Researcher: The target is RimM, a bacterial ribosome maturation factor, possibly just one domain of it.

Target sequence: MRGGFGFVKMTKTQRIPLAKIASPHGVKGLVKIFPFGEDIELLESMDVYADDTPVKITLKNALGKFILAEIDIIQSREDAEKWSGTELCVDQDALPAIDEDDTYYYHDLIGLKAADETGQEIGSVIAVDNYGAGDLLEIRKNSGEKFLLPFTDEHVPTVDIEAGTVTIIPMEEL

Starting binder, a 75-residue minibinder: SLEPGVLYRVTFENRFGQRVVYELRREDGKYYVANYIDGVLQFDDEIDSKENLDVIALAVLEYAKKKGKNYKFER

Structure prediction before any mutation:
């Protein structure tokens, strides 16, 4: 299965997804985008790519769990349908200095082993979600049971992408 | 105090100037998170446990503190 596979030289420049085009909105090409994290406003100020295609994006308003947006290359519902599922990325080199506490990419989080502060494995991260108000990790315990955890410094003090782990602290009860 | 069934309400103004309200409630033994923007219901999703509802309430409150304006938390 390895034939013809040119090894892309690992460059220092990577594309980092900040959102996904989720679905059309209306008939004139507006789209709902699903934000990956809290830095969605960067989509308006940075060079943004849908796959490898440069795009210009204007954020319009919140709509449920989504942000409604105009994207220059999407002018009809048919265009919006074709681009649905596509990630909206920026070059890593163009990002401001990454604040480890505030910025992690969804695709790097899914699959990480979740451990408590003593290092004991609890389970794994199976999804990242939000309800329009900040990221939640969905964690499957080794027992198969699932729970949500806020993706904050308080509850996720350590993320180690290279080791493949996150450290988690349970929520206090409300 | 809140209306019967409503366990938490978080209100804030988002970056677009919209008034956002989350109501997290228990109704007939089930849990729900409802979102309103400028008074219009956006979604009302069932949540599978009180523990997960509380996680969502805290996430919404922290988001309102960090990214919102004029937040209010009622419980």

Where does the binder sit?

Modeller: Its sheet and an adjoining loop lie against RimM's Leu59 to Ile67 segment and the loop around Tyr131. Its helix runs from a mostly hydrophobic patch at target Leu148, Pro150 and Met171 to acidic Glu38 and Glu41. All the structures and binding outcomes here are computer predictions, with nothing measured.

Researcher: What does the candidate V33Q/I37T/V55N/K67M do?

Modeller: It is predicted to bind worse, so the start remains the working design. Binder Val33, Ile37 and Val55 cover target Tyr131, Ala62 and the Leu148 patch respectively, while Lys67 pairs with target Glu41. Losing both hydrophobic surface and a charge pair could be costly, but the candidate has no reliable pose to check.

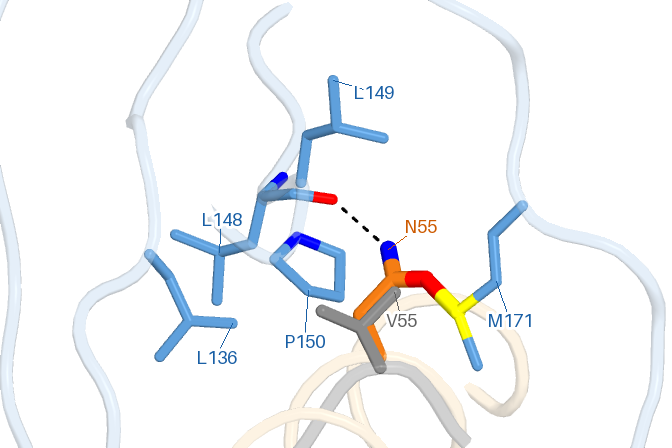
V55N is shown near target Leu148, Pro150 and Met171, with the old side chain gray, the new one orange and target residues blue. Only one of the repeated predictions is pictured each time, with dashes for its possible hydrogen bonds; some don't hold up in repeat predictions, and the text doesn't count them.

Researcher: What about F16W, in the binder's loop?

Modeller: Predicted binding is improved, and this becomes the working design. Tryptophan keeps phenylalanine's contacts with target Leu59 through Ala62 and Ile67, and adds a hydrogen bond to the Leu59 backbone. Its larger ring and NH donor may explain the gain. Binder Gln18 also comes to rest against target Asn61.

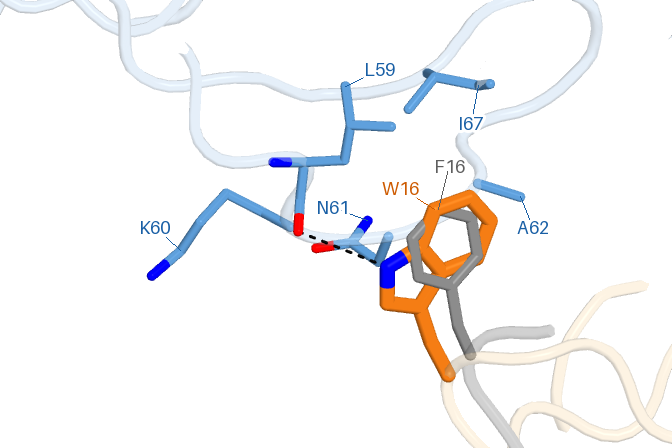
F16W is shown beside target Leu59 through Ala62 and Ile67.

Researcher: And Q18N/Y63K?

Modeller: The pair is predicted to destabilize the complex severely and is dropped. Binder Gln18 hydrogen-bonds to the target's Ala62 backbone, and Tyr63 lies against target Ala133. Asparagine may be too short, and lysine lacks a flat ring, but without a dependable pose these are guesses.

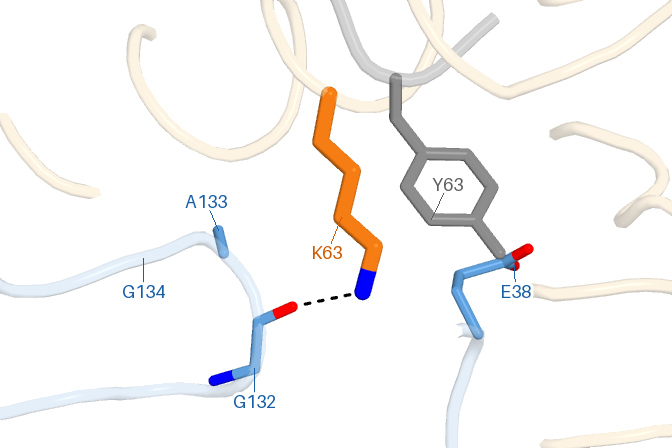
Y63K is shown near target Glu38 and Gly132 through Gly134.

Researcher: How does N35Q/D54Y fare?

Modeller: It is predicted to be helpful, and both mutations join the working design. Binder Asn35 only grazes target Gly64, whereas the longer glutamine hydrogen-bonds to its backbone. On the helix, Asp54 has no lasting contact, while tyrosine rests on target Leu174. Either addition could account for the gain.

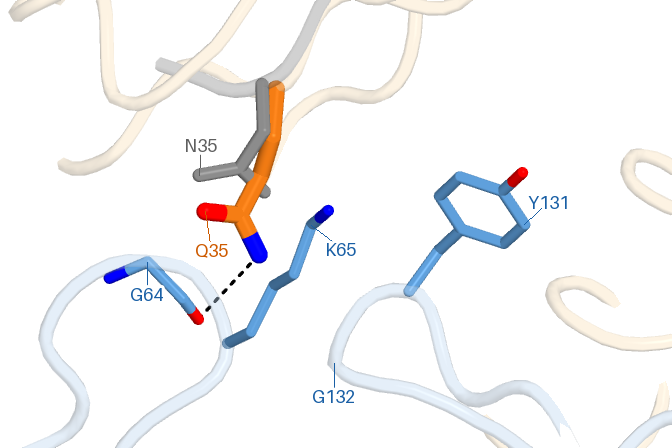
N35Q is shown near target Gly64, Lys65, Tyr131 and Gly132.

Researcher: What happens with R15Y/W16F/E51Q/V55A?

Modeller: Predicted binding is greatly improved, making this the working design. Binder Tyr15 trades arginine's salt bridge with target Glu44 for a hydrogen bond and adds contact with Ile40. The restored Phe16 gives up the Leu59 hydrogen bond but also reaches Ile40. Gln51 gains target Met171, and Ala55 exchanges Leu149 for Met171. A smaller side chain may seat the helix better, and removing Glu51's charge may suit the target's acidic tail, though the effects cannot be separated.

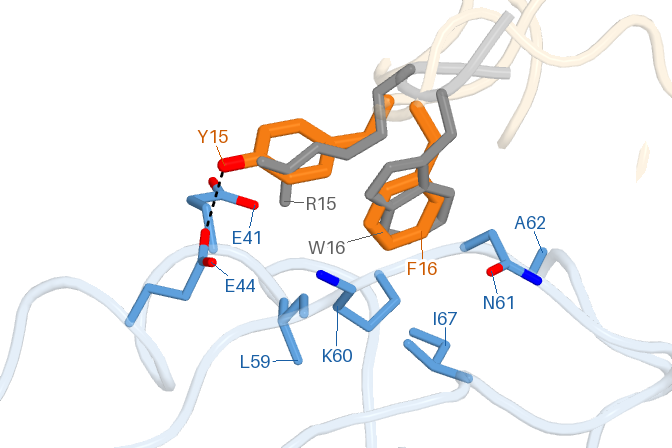
W16F and R15Y are shown near target Glu41, Glu44, Leu59 through Ala62 and Ile67.

Researcher: What does Y54L/I56A do to the helix?

Modeller: It is predicted to be harmless, but offers no gain and is not kept. Binder Leu54 still covers target Met171 and Leu174, without tyrosine's hydrogen bond to the Glu172 backbone. Ala56 keeps target Tyr131 but loses Leu136 and Leu148. Those lost contacts seem dispensable here.

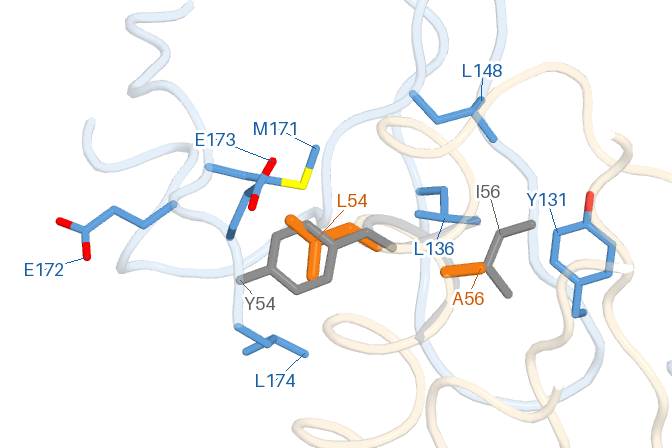
Y54L and I56A are shown near target Tyr131, Leu136, Leu148 and Met171 through Leu174.

Researcher: How about F12W/V33E/D45A/F73Y, across the sheet?

Modeller: The candidate is predicted to bind much worse and is discarded. Binder Glu33 scarcely reaches target Tyr131, which valine covers, and Tyr22 loses its hold there too. Ala45 cannot form aspartate's salt bridge with target Lys65. Trp12 retains target Ala133, and Tyr73 loses only a glancing contact with Leu174. A charge disrupting the packing around Tyr131 is one plausible cause.

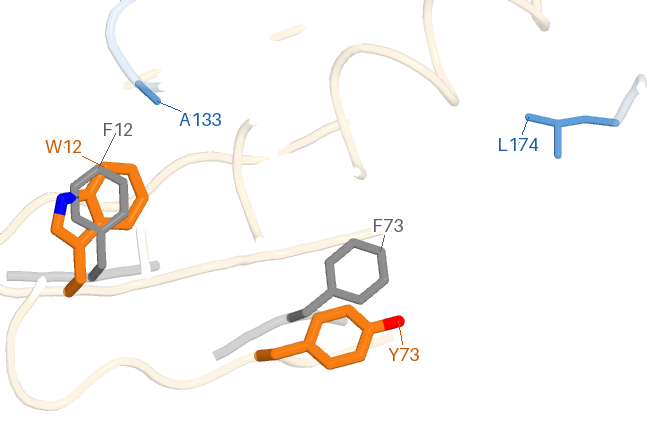
F12W and F73Y are shown with target Ala133 and Leu174.

Researcher: And F12H/A55F/L58F/E62D?

Modeller: Predicted binding is sharply reduced, so the working design stays. Binder Phe55 and Phe58 shift toward target His155, leaving Met171 and, between them, Leu148 and Leu174. The rings may be too bulky for the patch. His12 only brushes target Ala133, which Tyr22 also loses, while Asp62 keeps glutamate's contact with target Thr152.

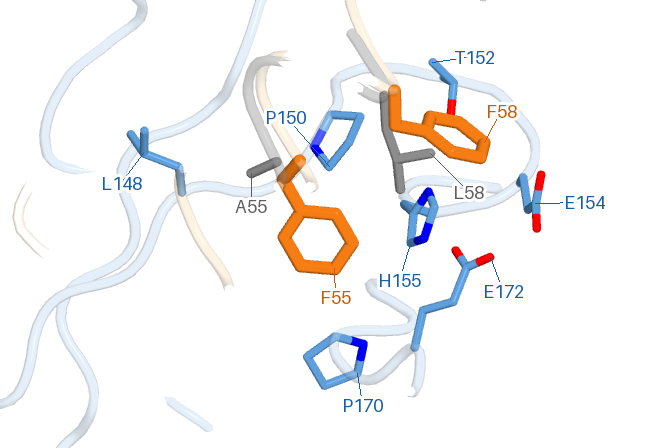
A55F and L58F are shown near target Leu148, Pro150, Thr152 and His155.

Researcher: What comes of F12L/I37L/K50R/A55V?

Modeller: These mutations are predicted to be very harmful together, and none is kept. Binder Leu12 loses target Ala133, and Tyr22 loses its hydrogen bond there. Yet Leu37 adds target Leu63, Arg50 adds Leu174 and Val55 adds Leu149. Extra contacts need not mean a better fit, although these contacts do not clearly explain so large a drop.

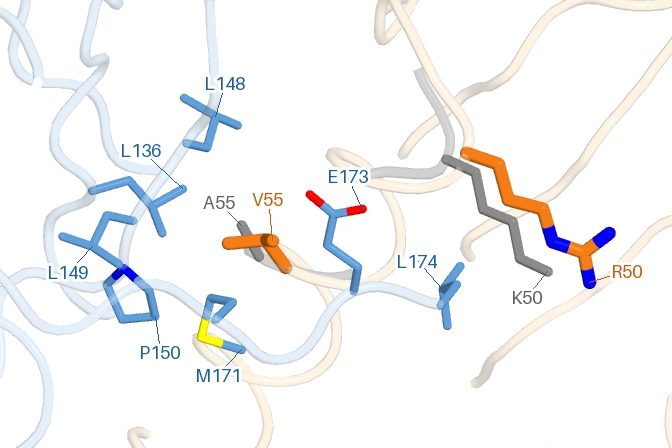
A55V and K50R are shown near target Leu148 through Pro150, Met171 and Leu174.

Researcher: What about Y15H/Y22F/F43Y/L58I?

Modeller: Predicted binding is essentially unchanged, and the working design stands. Binder His15 loses tyrosine's contacts, and Ile58 lets go of target Leu174. Phe22 still lies on target Tyr131 and Ala133 but has no hydroxyl to bond with their backbones. Tyr43 gains a hydrogen bond to the Tyr131 backbone, which may compensate.

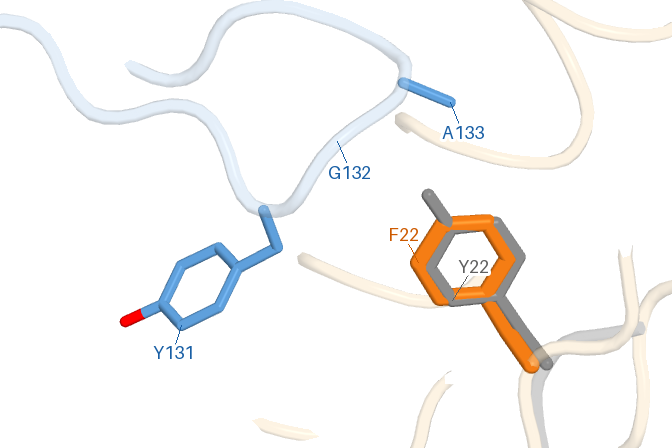
Y22F is shown beside target Tyr131, Gly132 and Ala133.

Researcher: How does Q42P/F43Y/I56F/A59L turn out?

Modeller: It is predicted to destabilize the complex strongly and is set aside. Binder Pro42 loses glutamine's hydrogen bond to target Gly64 and may distort its strand. Tyr43 now loses target Lys65 and Tyr131. Phe56 leaves target Leu136 and Leu148, and Leu59 trades Pro150 for Ala133. Since the previous candidate tolerates Tyr43, the proline or crowding along the helix seems the likelier cause.

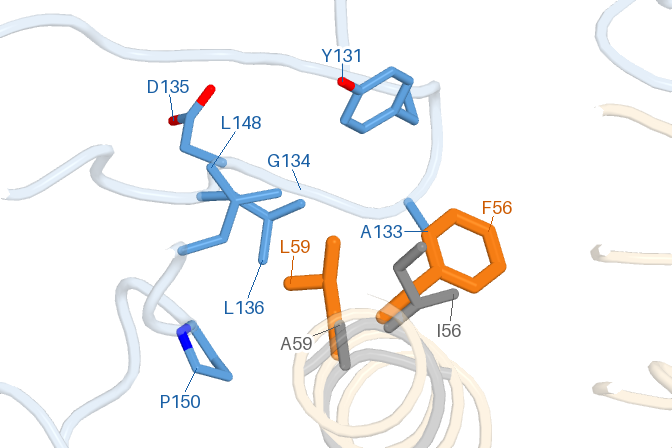
A59L and I56F are shown near target Tyr131, Ala133, Leu136, Leu148 and Pro150.

Researcher: And F16D/I56V?

Modeller: That pair is predicted to bind worse and is not adopted. Binder Asp16 holds none of phenylalanine's contacts, probably because a short, charged side chain cannot cover target Ile40, Leu59 and Ile67. Val56 loses only target Leu148. An earlier candidate tolerates alanine there, which points toward position 16.

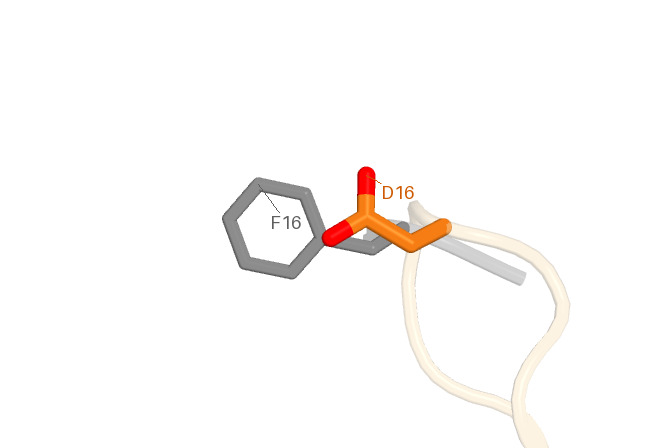
F16D is shown with the old binder laid onto the new pose, where no target residue is close enough to be drawn.

Researcher: What does Y15R do alone?

Modeller: It is predicted to be harmless, with no advantage, so Tyr15 stays. Arginine restores the salt bridge with target Glu44 but gives up tyrosine's packing on Ile40 and Glu41. The two ways of engaging this acidic helix seem comparable, suggesting that R15Y is not the main source of the earlier large gain.

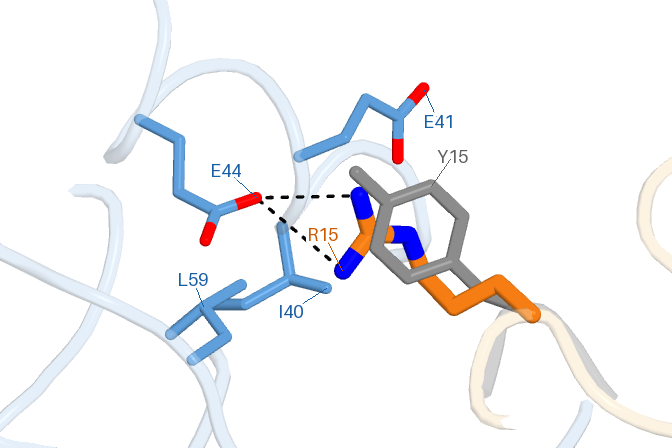
Y15R is shown near target Ile40, Glu41, Glu44 and Leu59.

Researcher: What happens with D45V/Y54D/A55V/L58E?

Modeller: Predicted binding is reduced, and the mutations are dropped. Binder Val45 swaps the salt bridge with target Lys65 for contact with Tyr131. Asp54 loses target Met171 and Glu172, while Glu58 loses Leu174 but hydrogen-bonds to His155. Val55 again adds target Leu149. The new acids may be poorly suited to a hydrophobic patch bordered by glutamates.

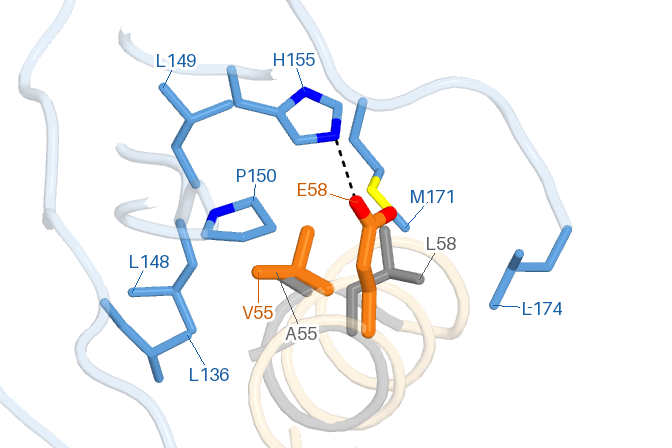
A55V and L58E are shown near target Leu148 through Pro150, His155, Met171 and Leu174.

Researcher: How about E3D/Q35R/Q51R/A55V?

Modeller: The set is predicted to be very harmful and is left behind. Binder Arg35 loses glutamine's hydrogen bond to target Gly64 and may be repelled by nearby Lys65. Arg51 leaves target Met171 for Phe147 and a salt bridge with Glu173. Val55 adds target Leu149, and position 3 has no stable contact either way. Every candidate restoring Val55 fares worse in the predictions, but always alongside other mutations.

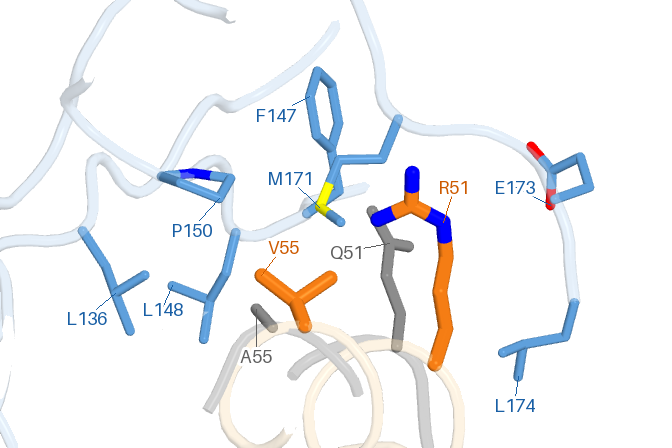
A55V and Q51R are shown near target Phe147, Leu148, Pro150, Met171 and Glu173.

Researcher: And F16V?

Modeller: It is predicted to bind worse, so Phe16 stays. Valine touches target Lys60 and Asn61 but no longer reaches Ile40, Leu59, Ala62 or Ile67. This single mutation suggests that hydrophobicity is not enough here without the breadth of a ring.

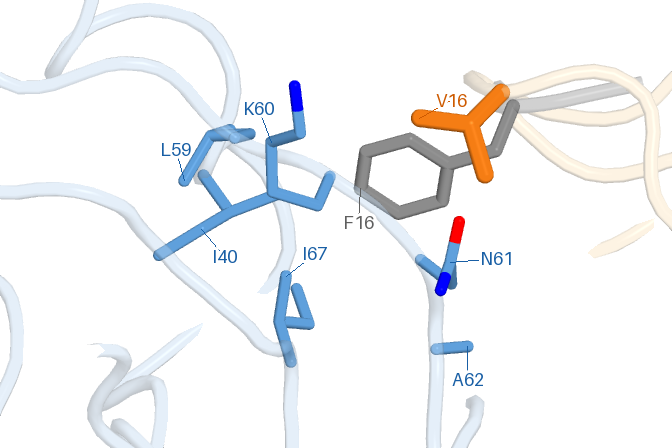
F16V is shown near target Ile40, Leu59 through Ala62 and Ile67.

Researcher: Which design comes out best overall?

Modeller: The one carrying R15Y/N35Q/E51Q/D54Y/V55A relative to the start. It is predicted to bind far better, with a confidently modelled interface.

Final sequence: SLEPGVLYRVTFENYFGQRVVYELRREDGKYYVAQYIDGVLQFDDEIDSKQNLYAIALAVLEYAKKKGKNYKFER

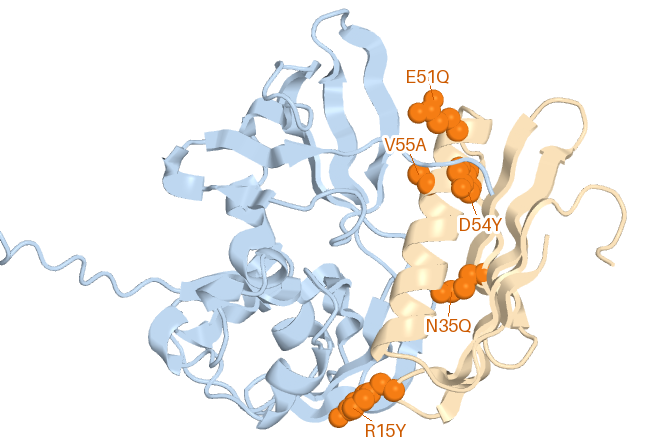
The whole final complex is shown with the target pale blue, the binder pale orange and side chains that differ from the start as orange spheres.

Researcher: So what does this target want from a binder?

Modeller: The predictions most directly favor an aromatic ring at binder position 16, spanning target Leu59 through Ala62 and Ile67. Position 15 accepts tyrosine or arginine opposite target Glu44.

The remaining preferences come from combined mutations and are less certain. Binder Gln18, Gln35 and Gln42 have the reach to hydrogen-bond to the target backbone at Ala62 and Gly64. Phe12, Val33 and aromatic residues at 22, 43 and 63 cover the target's Tyr131 to Gly134 loop. Along the helix, the predictions favor small residues at 55 and 59, with neutral Gln51 and hydrophobic surface at 54 and 58 around target Met171. At the edges, binder Asp45 complements target Lys65, while Lys66 and Lys67 meet the acidic stretch from Glu38 to Glu41.

They disfavor a small side chain at binder position 16, extra bulk at 55 or 59, proline at 42, and acids facing target Tyr131 or the hydrophobic patch.